Swapping residues in a minibinder against Vibrio GspS-beta

The binder covered a largely hydrophobic surface of GspS-beta, the pilot lipoprotein of the Vibrio type II secretion system. Helices, strands and loops of the target formed this surface, which was lined with leucines, valines and tyrosines and edged with a few charged residues. The 63-residue binder lay against it mainly through its second helix.

Target sequence: MVGLLCSALSILTLSGCASNDEQARQLEILASNRAGILSAGLPLEYGPLQVMSATAKRHVIEIMMIYNDSAPGAKPISDVVSASVSYYCNNPEIKSQLDKGLLYRIKLRNSRGQLMVDEYISAPSCATK

Starting binder: SIIEELLKEFRKKDFEDWVTAIFDILELRARLVRDVLADGGDPDTIKRALKILDKRIKEFLSQ

Backbone model:
């Protein structure tokens, strides 16, 4: 009897279990739509940086970039990552997506194809800046 | 009209910061794609619209 009451109370008082499943599905749809919109015009190059792909897995939007650190005006990879995170946290539309529970995953490869950075951006991670 | 509206929002701010610039361009392109899709456009319409937008961005950047 206690186990049934705990299950019923969880459904009635928290409503979170069923809500969370539907919210997760909605986030997957949003991530898929966002990745598709971003992907339509890729690849994109500006200066030493290229954005190659945007894909969705669950609620995570993965952005893969190539960085030519020997190009004119190149800066340390850590500065490129910091600036990218700052852009995502300070762009109102992207921040709205993060606040809904979407994640961005920034993957940065060098010109030889080696993965140099694999960084997740979330609403909580924006709060620490 | 759509491209003209997007270009009014697109401002020549600080394009010396190429990190900000590439993401601004990416977001502008994403808005165009979304608007074309909302208008019932197909993949070929999207490709043509992006080509026009990219040409206009390149013209802005080479001034």
């Amino acid at each position: 009897m206690v186990g049934l009451l705990c299950s019923a109370l969880s459904i009635l008082t928290l409503s979170g279990c069923a809500s969370n499943d539907e919210q997760a599905r909605q986030l997957e749809i949003l991530a898929s739509n966002r990745a598709g919109i971003l992907s339509a015009g890729l690849p994109l190059e500006y200066g030493p940086l290229q954005v190659m792909s945007a894909t969705a897995k669950r609620h995570v939007i993965e952005i893969m970039m190539i960085y030519n650190d020997s190009a004119p005006g190149a800066k340390p990879i850590s500065d490129v990552v910091s600036a990218s995170v700052s852009y995502y946290c300070n762009n109102p539309e992207i921040k709205s997506q993060l606040d809904k529970g979407l994640l961005y995953r920034i993957k940065l490869r060098n010109s030889r194809g080696q993965l140099m950075v694999d960084e997740y951006i979330s609403a909580p991670s924006c709060a620490t800046k | 009209s759509i491209i003209e509206e997007l270009l009014k929002e697109f401002r020549k701010k600080d394009f010396e910061d190429w990190v900000t610039a590439i993401f601004d361009i990416l977001e502008l392109r994403a808005r165009l794609v979304r608007d074309v899709l909302a208008d019932g456009g197909d993949p070929d319409t999207i490709k043509r619209a992006l080509k026009i937008l990219d040409k206009r961005i390149k013209e802005f950047l080479s001034q």

All structures here were computed, and every statement about binding is a prediction from the modeled interface rather than a measurement. Each trial was made from, and compared with, the best design so far. Swapped positions always belong to the binder, and the residues they touch belong to the target.

Trial 1 changed V to I at position 19 and L to Q at position 50. V19 had rested against the target's V80 and A83, and L50 against A40. Predicted affinity fell sharply. I19 kept the valine's partners, but Q50 only grazed A40 and G41, and the binder's I25 lost the target's Y46. Crowding at 19 or the loss of a hydrophobic contact at 50 could have been responsible.

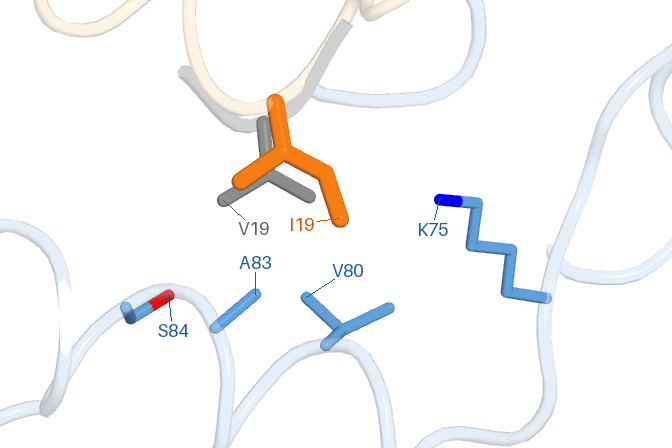
V to I at position 19 near the target's K75, V80, A83 and S84, with the old side chain gray, the new one orange and target residues blue. Throughout, dashed lines are the polar contacts of just the one model drawn; the text follows the consensus of the predictions, so the two can differ.

Trial 2 swapped V to H at position 19, beside V80 and A83, and R to V at position 34, where the arginine had touched I37 and formed a salt bridge with E93. The pair lowered predicted affinity. H19 traded V80 for K75, while V34 kept only I37. A polar ring may have suited the spot beside V80 poorly, though the two swaps could not be separated.

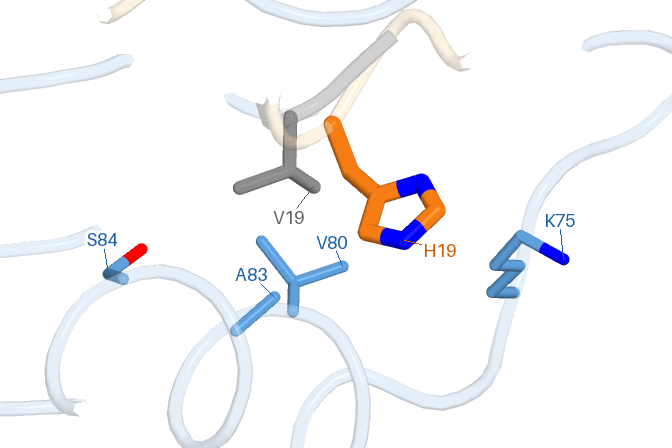
V to H at position 19, with the target's K75, V80, A83 and S84.

Trial 3 combined I to L at position 25 with E to W at position 27. I25 had lain against L44 and Y46. E27 had formed a salt bridge with the target's R34 and touched Y87 and I94, close to the like charge of E93. Predicted affinity fell. L25 kept both partners, and W27 met L38, I94 and Y104 but gave up the salt bridge and Y87. The binder's L26 also lost L44, so either new shape may have disturbed the packing.

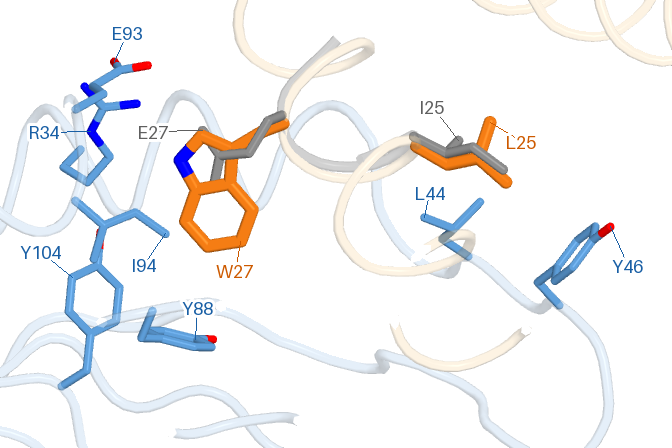
I to L at position 25 and E to W at position 27, with the target's R34, L44, Y46, Y88, E93, I94 and Y104.

In trial 4, the swaps were T to S at position 20, which had touched Y87, and V to M at position 33, which had touched I37 and A40. Again predicted affinity dropped. S20 hardly reached Y87, M33 found no new partner, and the binder's L26 lost L38. Removing threonine's methyl group may have cost packing that the longer methionine did not replace.

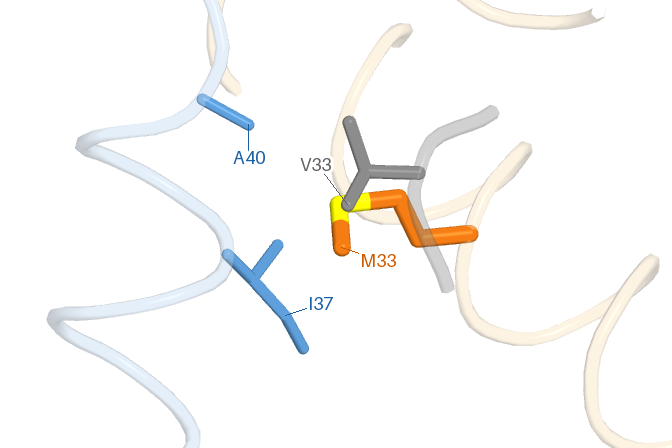
V to M at position 33, with the target's I37 and A40.

Trial 5 made R to P at position 29 and R to Q at position 34. R29 had hydrogen-bonded to the backbone of G41 and lain against G41 and L44, while the binder's R34 had contacted I37 and E93. The fall in predicted affinity was large. P29 touched only I37, and Q34 hydrogen-bonded to E93. Proline was the likelier culprit, since it strains a helix and cannot donate arginine's hydrogen bond, although the binder's K58 picked up a bond to G41.

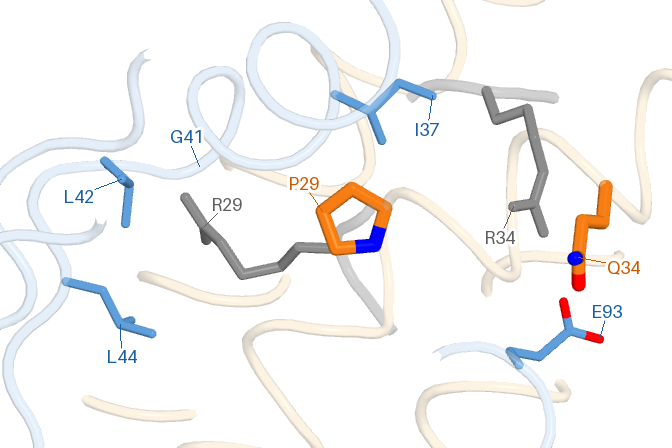
R to P at position 29 and R to Q at position 34, with the target's I37, G41, L44 and E93.

Trial 6 changed W to D at position 18, where the tryptophan had spread across Y46, P48, L49, Y67, K75 and V80. Predicted affinity rose, and this became the best design so far. D18 touched just Y46 and P48, but the binder's V19 gained L49 and S84. Removing the bulky ring may have let the helix settle better. Aspartate also suits the start of a helix, where its negative charge complements the helix dipole.

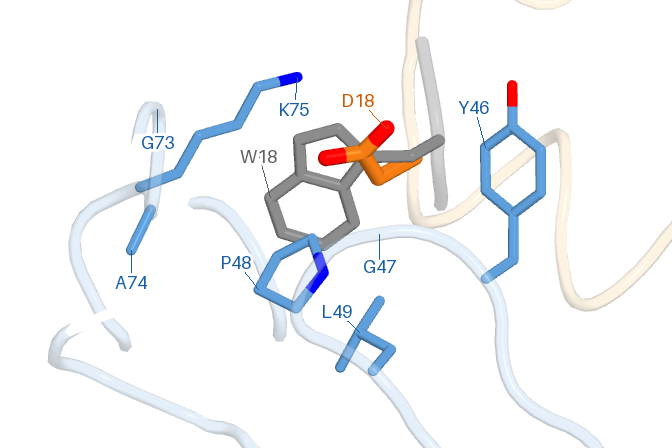
W to D at position 18, with the target's Y46, P48, L49 and K75.

Trial 7, now with D18 in place, tried A to W at position 30. The alanine had only brushed the target's R34, I37 and L38. Predicted affinity went down. W30 pressed against those same residues and hydrogen-bonded to the backbone of the target's R34, but the binder's F15 and D18 lost their contacts with Y46, and its L50 lost A40. The ring probably wedged the binder away elsewhere.

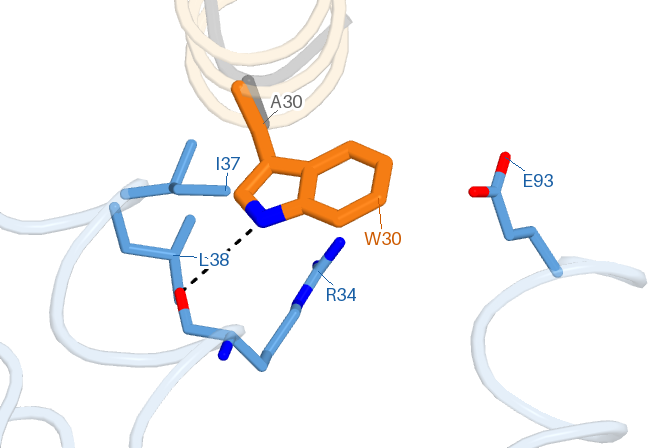
A to W at position 30, with the target's R34, I37, L38 and E93.

Trial 8 swapped I to T at position 25, which had rested on L44 and Y46. Predicted affinity fell steeply. T25 retained L44 but not Y46, and the binder's L26 lost V51. Threonine branches like isoleucine but is shorter and polar, so it likely left this hydrophobic patch poorly covered.

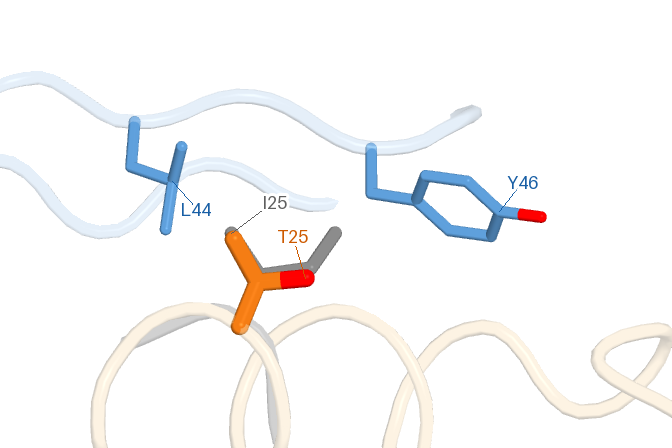
I to T at position 25, with the target's L44 and Y46.

Trial 9 changed R to E at position 34, whose arginine had been paired with E93. Predicted affinity stayed about level, and the arginine was kept. E34 touched I37 and sat near the like charge of E93. Since even a charge reversal was tolerated, the salt bridge probably contributed little.

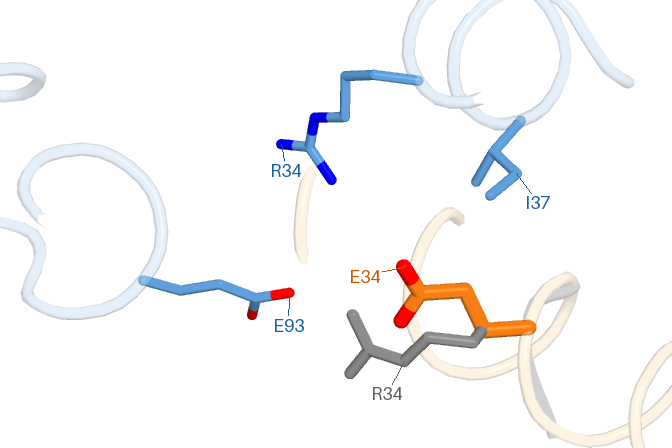
R to E at position 34, with the target's R34, I37 and E93.

In trial 10, the swap was A to Y at position 21, against Y46. It brought predicted affinity down. Y21 still touched only Y46, while the binder lost backbone hydrogen bonds from F15 to Y46 and from D24 to Y87. The larger side chain may have nudged the helix out of position.

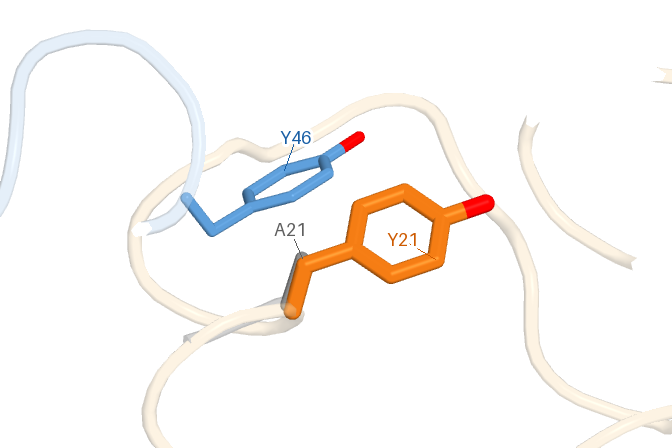
A to Y at position 21, with the target's Y46.

Trial 11 made D to R at position 24. The aspartate had lain against Y87 and hydrogen-bonded to it. Predicted affinity declined. R24 still touched Y87 but made no hydrogen bonds to it, and the binder's T20 and L26 lost Y87 and V51, respectively. A short hydrogen-bond acceptor apparently suited this tyrosine better than a long, positive side chain.

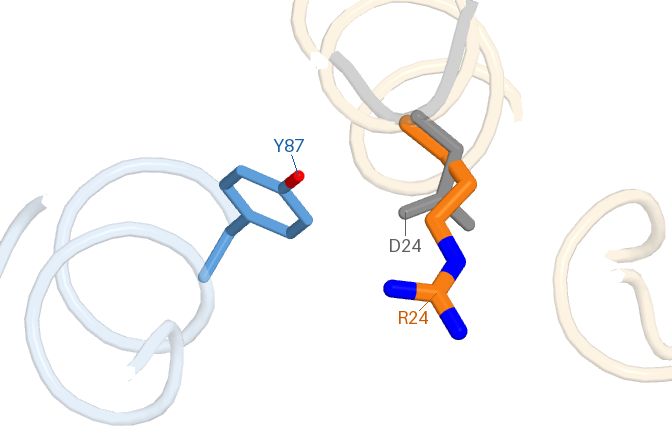
D to R at position 24, with the target's Y87.

Trial 12 tried R to I at position 34, again replacing the partner of E93. Predicted affinity was essentially unchanged, so the arginine stayed. I34 rested on I37 instead. With positive, negative and hydrophobic residues all faring alike here, the histidine looked the likelier cause of the fall in trial 2.

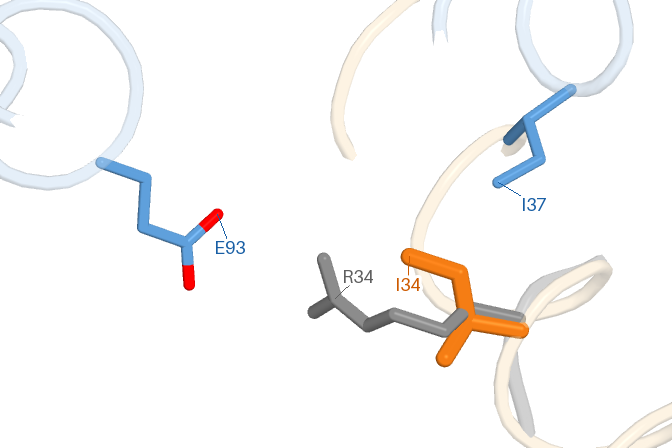
R to I at position 34, with the target's I37 and E93.

Trial 13 swapped D to M at position 18, where aspartate had touched Y46 and P48. Predicted affinity fell. M18 kept those and reached L49, Y67 and K75, much as tryptophan had, but the binder's V19 lost L49 and its L26 lost V51. Both larger hydrophobic residues fared worse than aspartate, suggesting that filling this spot came at the expense of packing further along the helix.

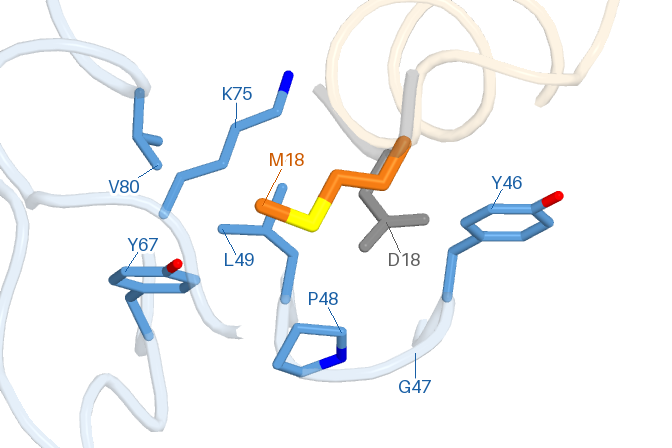
D to M at position 18, with the target's Y46, P48, L49, Y67 and K75.

Trial 14 paired F to L at position 23 with D to S at position 24. F23 had sat among M65, S84, Y87 and Y88, with a backbone hydrogen bond to Y87, and D24 had also bonded to Y87. Together the swaps reduced predicted affinity. L23 no longer reached M65, S24 scarcely met Y87, and the hydrogen bonds from both positions disappeared. Either smaller side chain could have loosened the hold around this tyrosine.

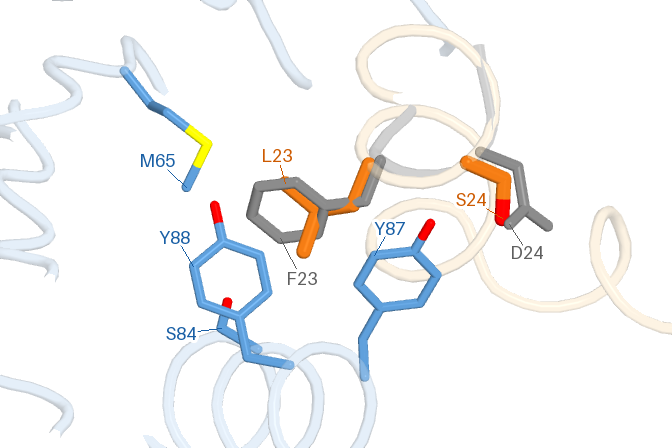
F to L at position 23 and D to S at position 24, with the target's M65, S84, Y87 and Y88.

Trial 15 changed I to V at position 22 and L to Q at position 37. I22 had nestled among the target's L44, Y46, L49, Q50 and V51, whereas the binder's L37 had only skimmed the target's I37. Predicted affinity dropped. V22 kept just Y46 and L49, and Q37 remained marginal. An underfilled pocket at 22 was the more plausible cause, though that swap was not tried alone.

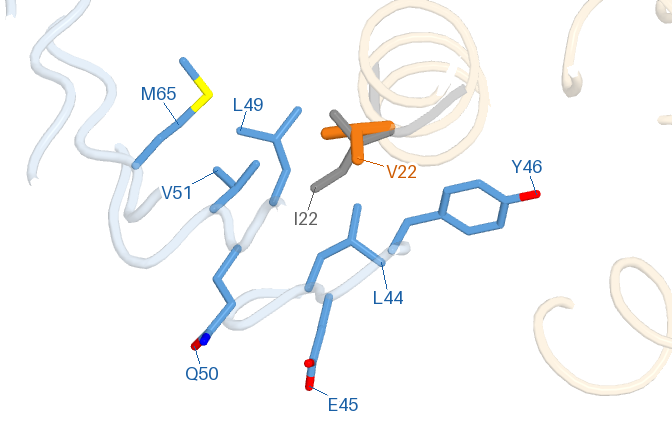
I to V at position 22, with the target's L44, Y46, L49, Q50 and V51.

Trial 16 combined A to T at position 21, against Y46, with E to F at position 27. The glutamate had paired with the target's R34 and touched Y87 and I94, near E93. Predicted affinity rose, and both swaps joined D18 in the best design so far. T21 stayed on Y46, while F27 settled against the target's R34, L38, Y87, Y88 and I94. A neutral ring may have filled this pocket while removing the repulsion from E93. Unlike tryptophan in trial 3, it touched Y87 and Y88, but neither ring was tried alone, and T21 may have shared the credit.

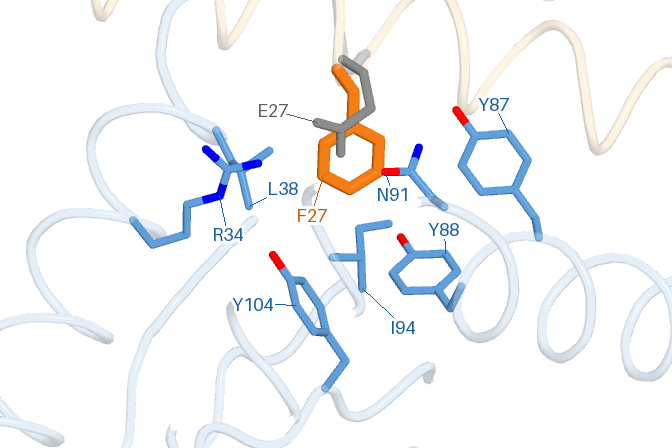
E to F at position 27, with the target's R34, L38, Y87, Y88 and I94.

Trial 17 swapped T to Q at position 21, where threonine had leaned on Y46. Predicted affinity fell a long way. Q21 still touched Y46 and the binder's F27 gained Y104, but its D24 lost the backbone hydrogen bond to Y87, as it had with tyrosine at 21. That suggested a preference for small residues here, although the contacts did not explain the size of the fall.

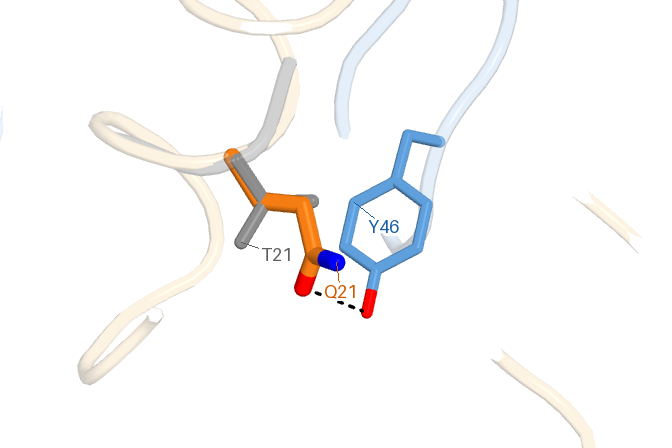
T to Q at position 21, with the target's Y46.

Trial 18 made R to I at position 29 and R to T at position 31. R29 had bonded to the backbone of G41 and touched L44, and R31 had formed a salt bridge with E93. Predicted affinity plunged, and the binder could not be placed reliably enough to read new contacts. Losing these polar anchors may have been the cause, and both replacements also favor helices less than arginine does.

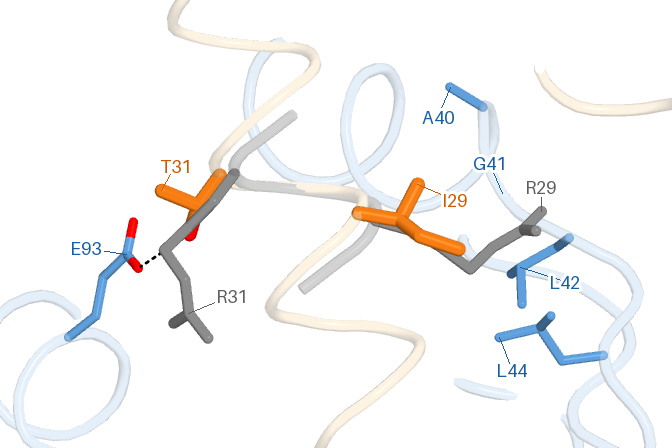
R to I at position 29 and R to T at position 31, with the target's G41, L44 and E93.

The best design overall came from trial 16 and carried W to D at position 18, A to T at position 21 and E to F at position 27. Its interface was modeled with confidence, and its predicted affinity was far above the starting binder's.

Final binder: SIIEELLKEFRKKDFEDDVTTIFDILFLRARLVRDVLADGGDPDTIKRALKILDKRIKEFLSQ

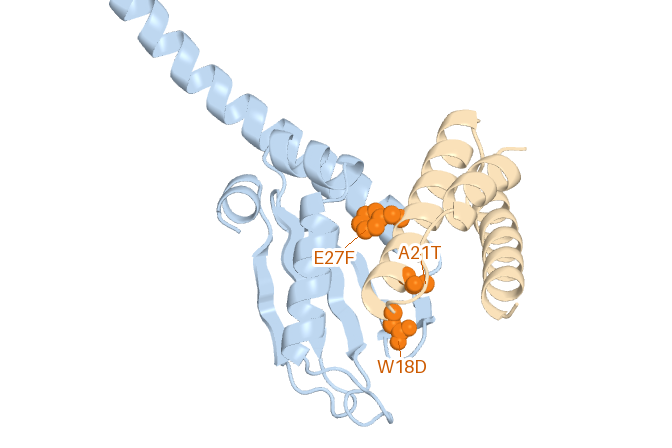
The whole final complex, with the target pale blue, the binder pale orange and the side chains that differ from the start as orange spheres.

For this target, the predictions favored a helix with a closely fitted hydrophobic face. The binder's I22, I25 and L26 covered the strand residues around the target's L44, Y46 and V51, and V19 lay by V80 and A83. The binder's F23 and F27 flanked the target's Y87 and Y88. The need for a sizeable hydrophobic residue was clearest at 25, since the evidence at 19, 22, 23 and 27 came from paired swaps and 26 was never varied.

Around that core, the predictions favored aspartate at 18, a small residue at 21, and aspartate at 24 to hydrogen-bond with the target's Y87. They also supported, less directly, keeping arginine at 29 for the backbone of G41 and at 31 for E93, while the binder's position 34 was tolerant. They argued against bulk at 18, 21 and 30, a short polar residue at 25, and probably proline within the helix. Extra contacts from one side chain were a poor guide when they cost contacts elsewhere.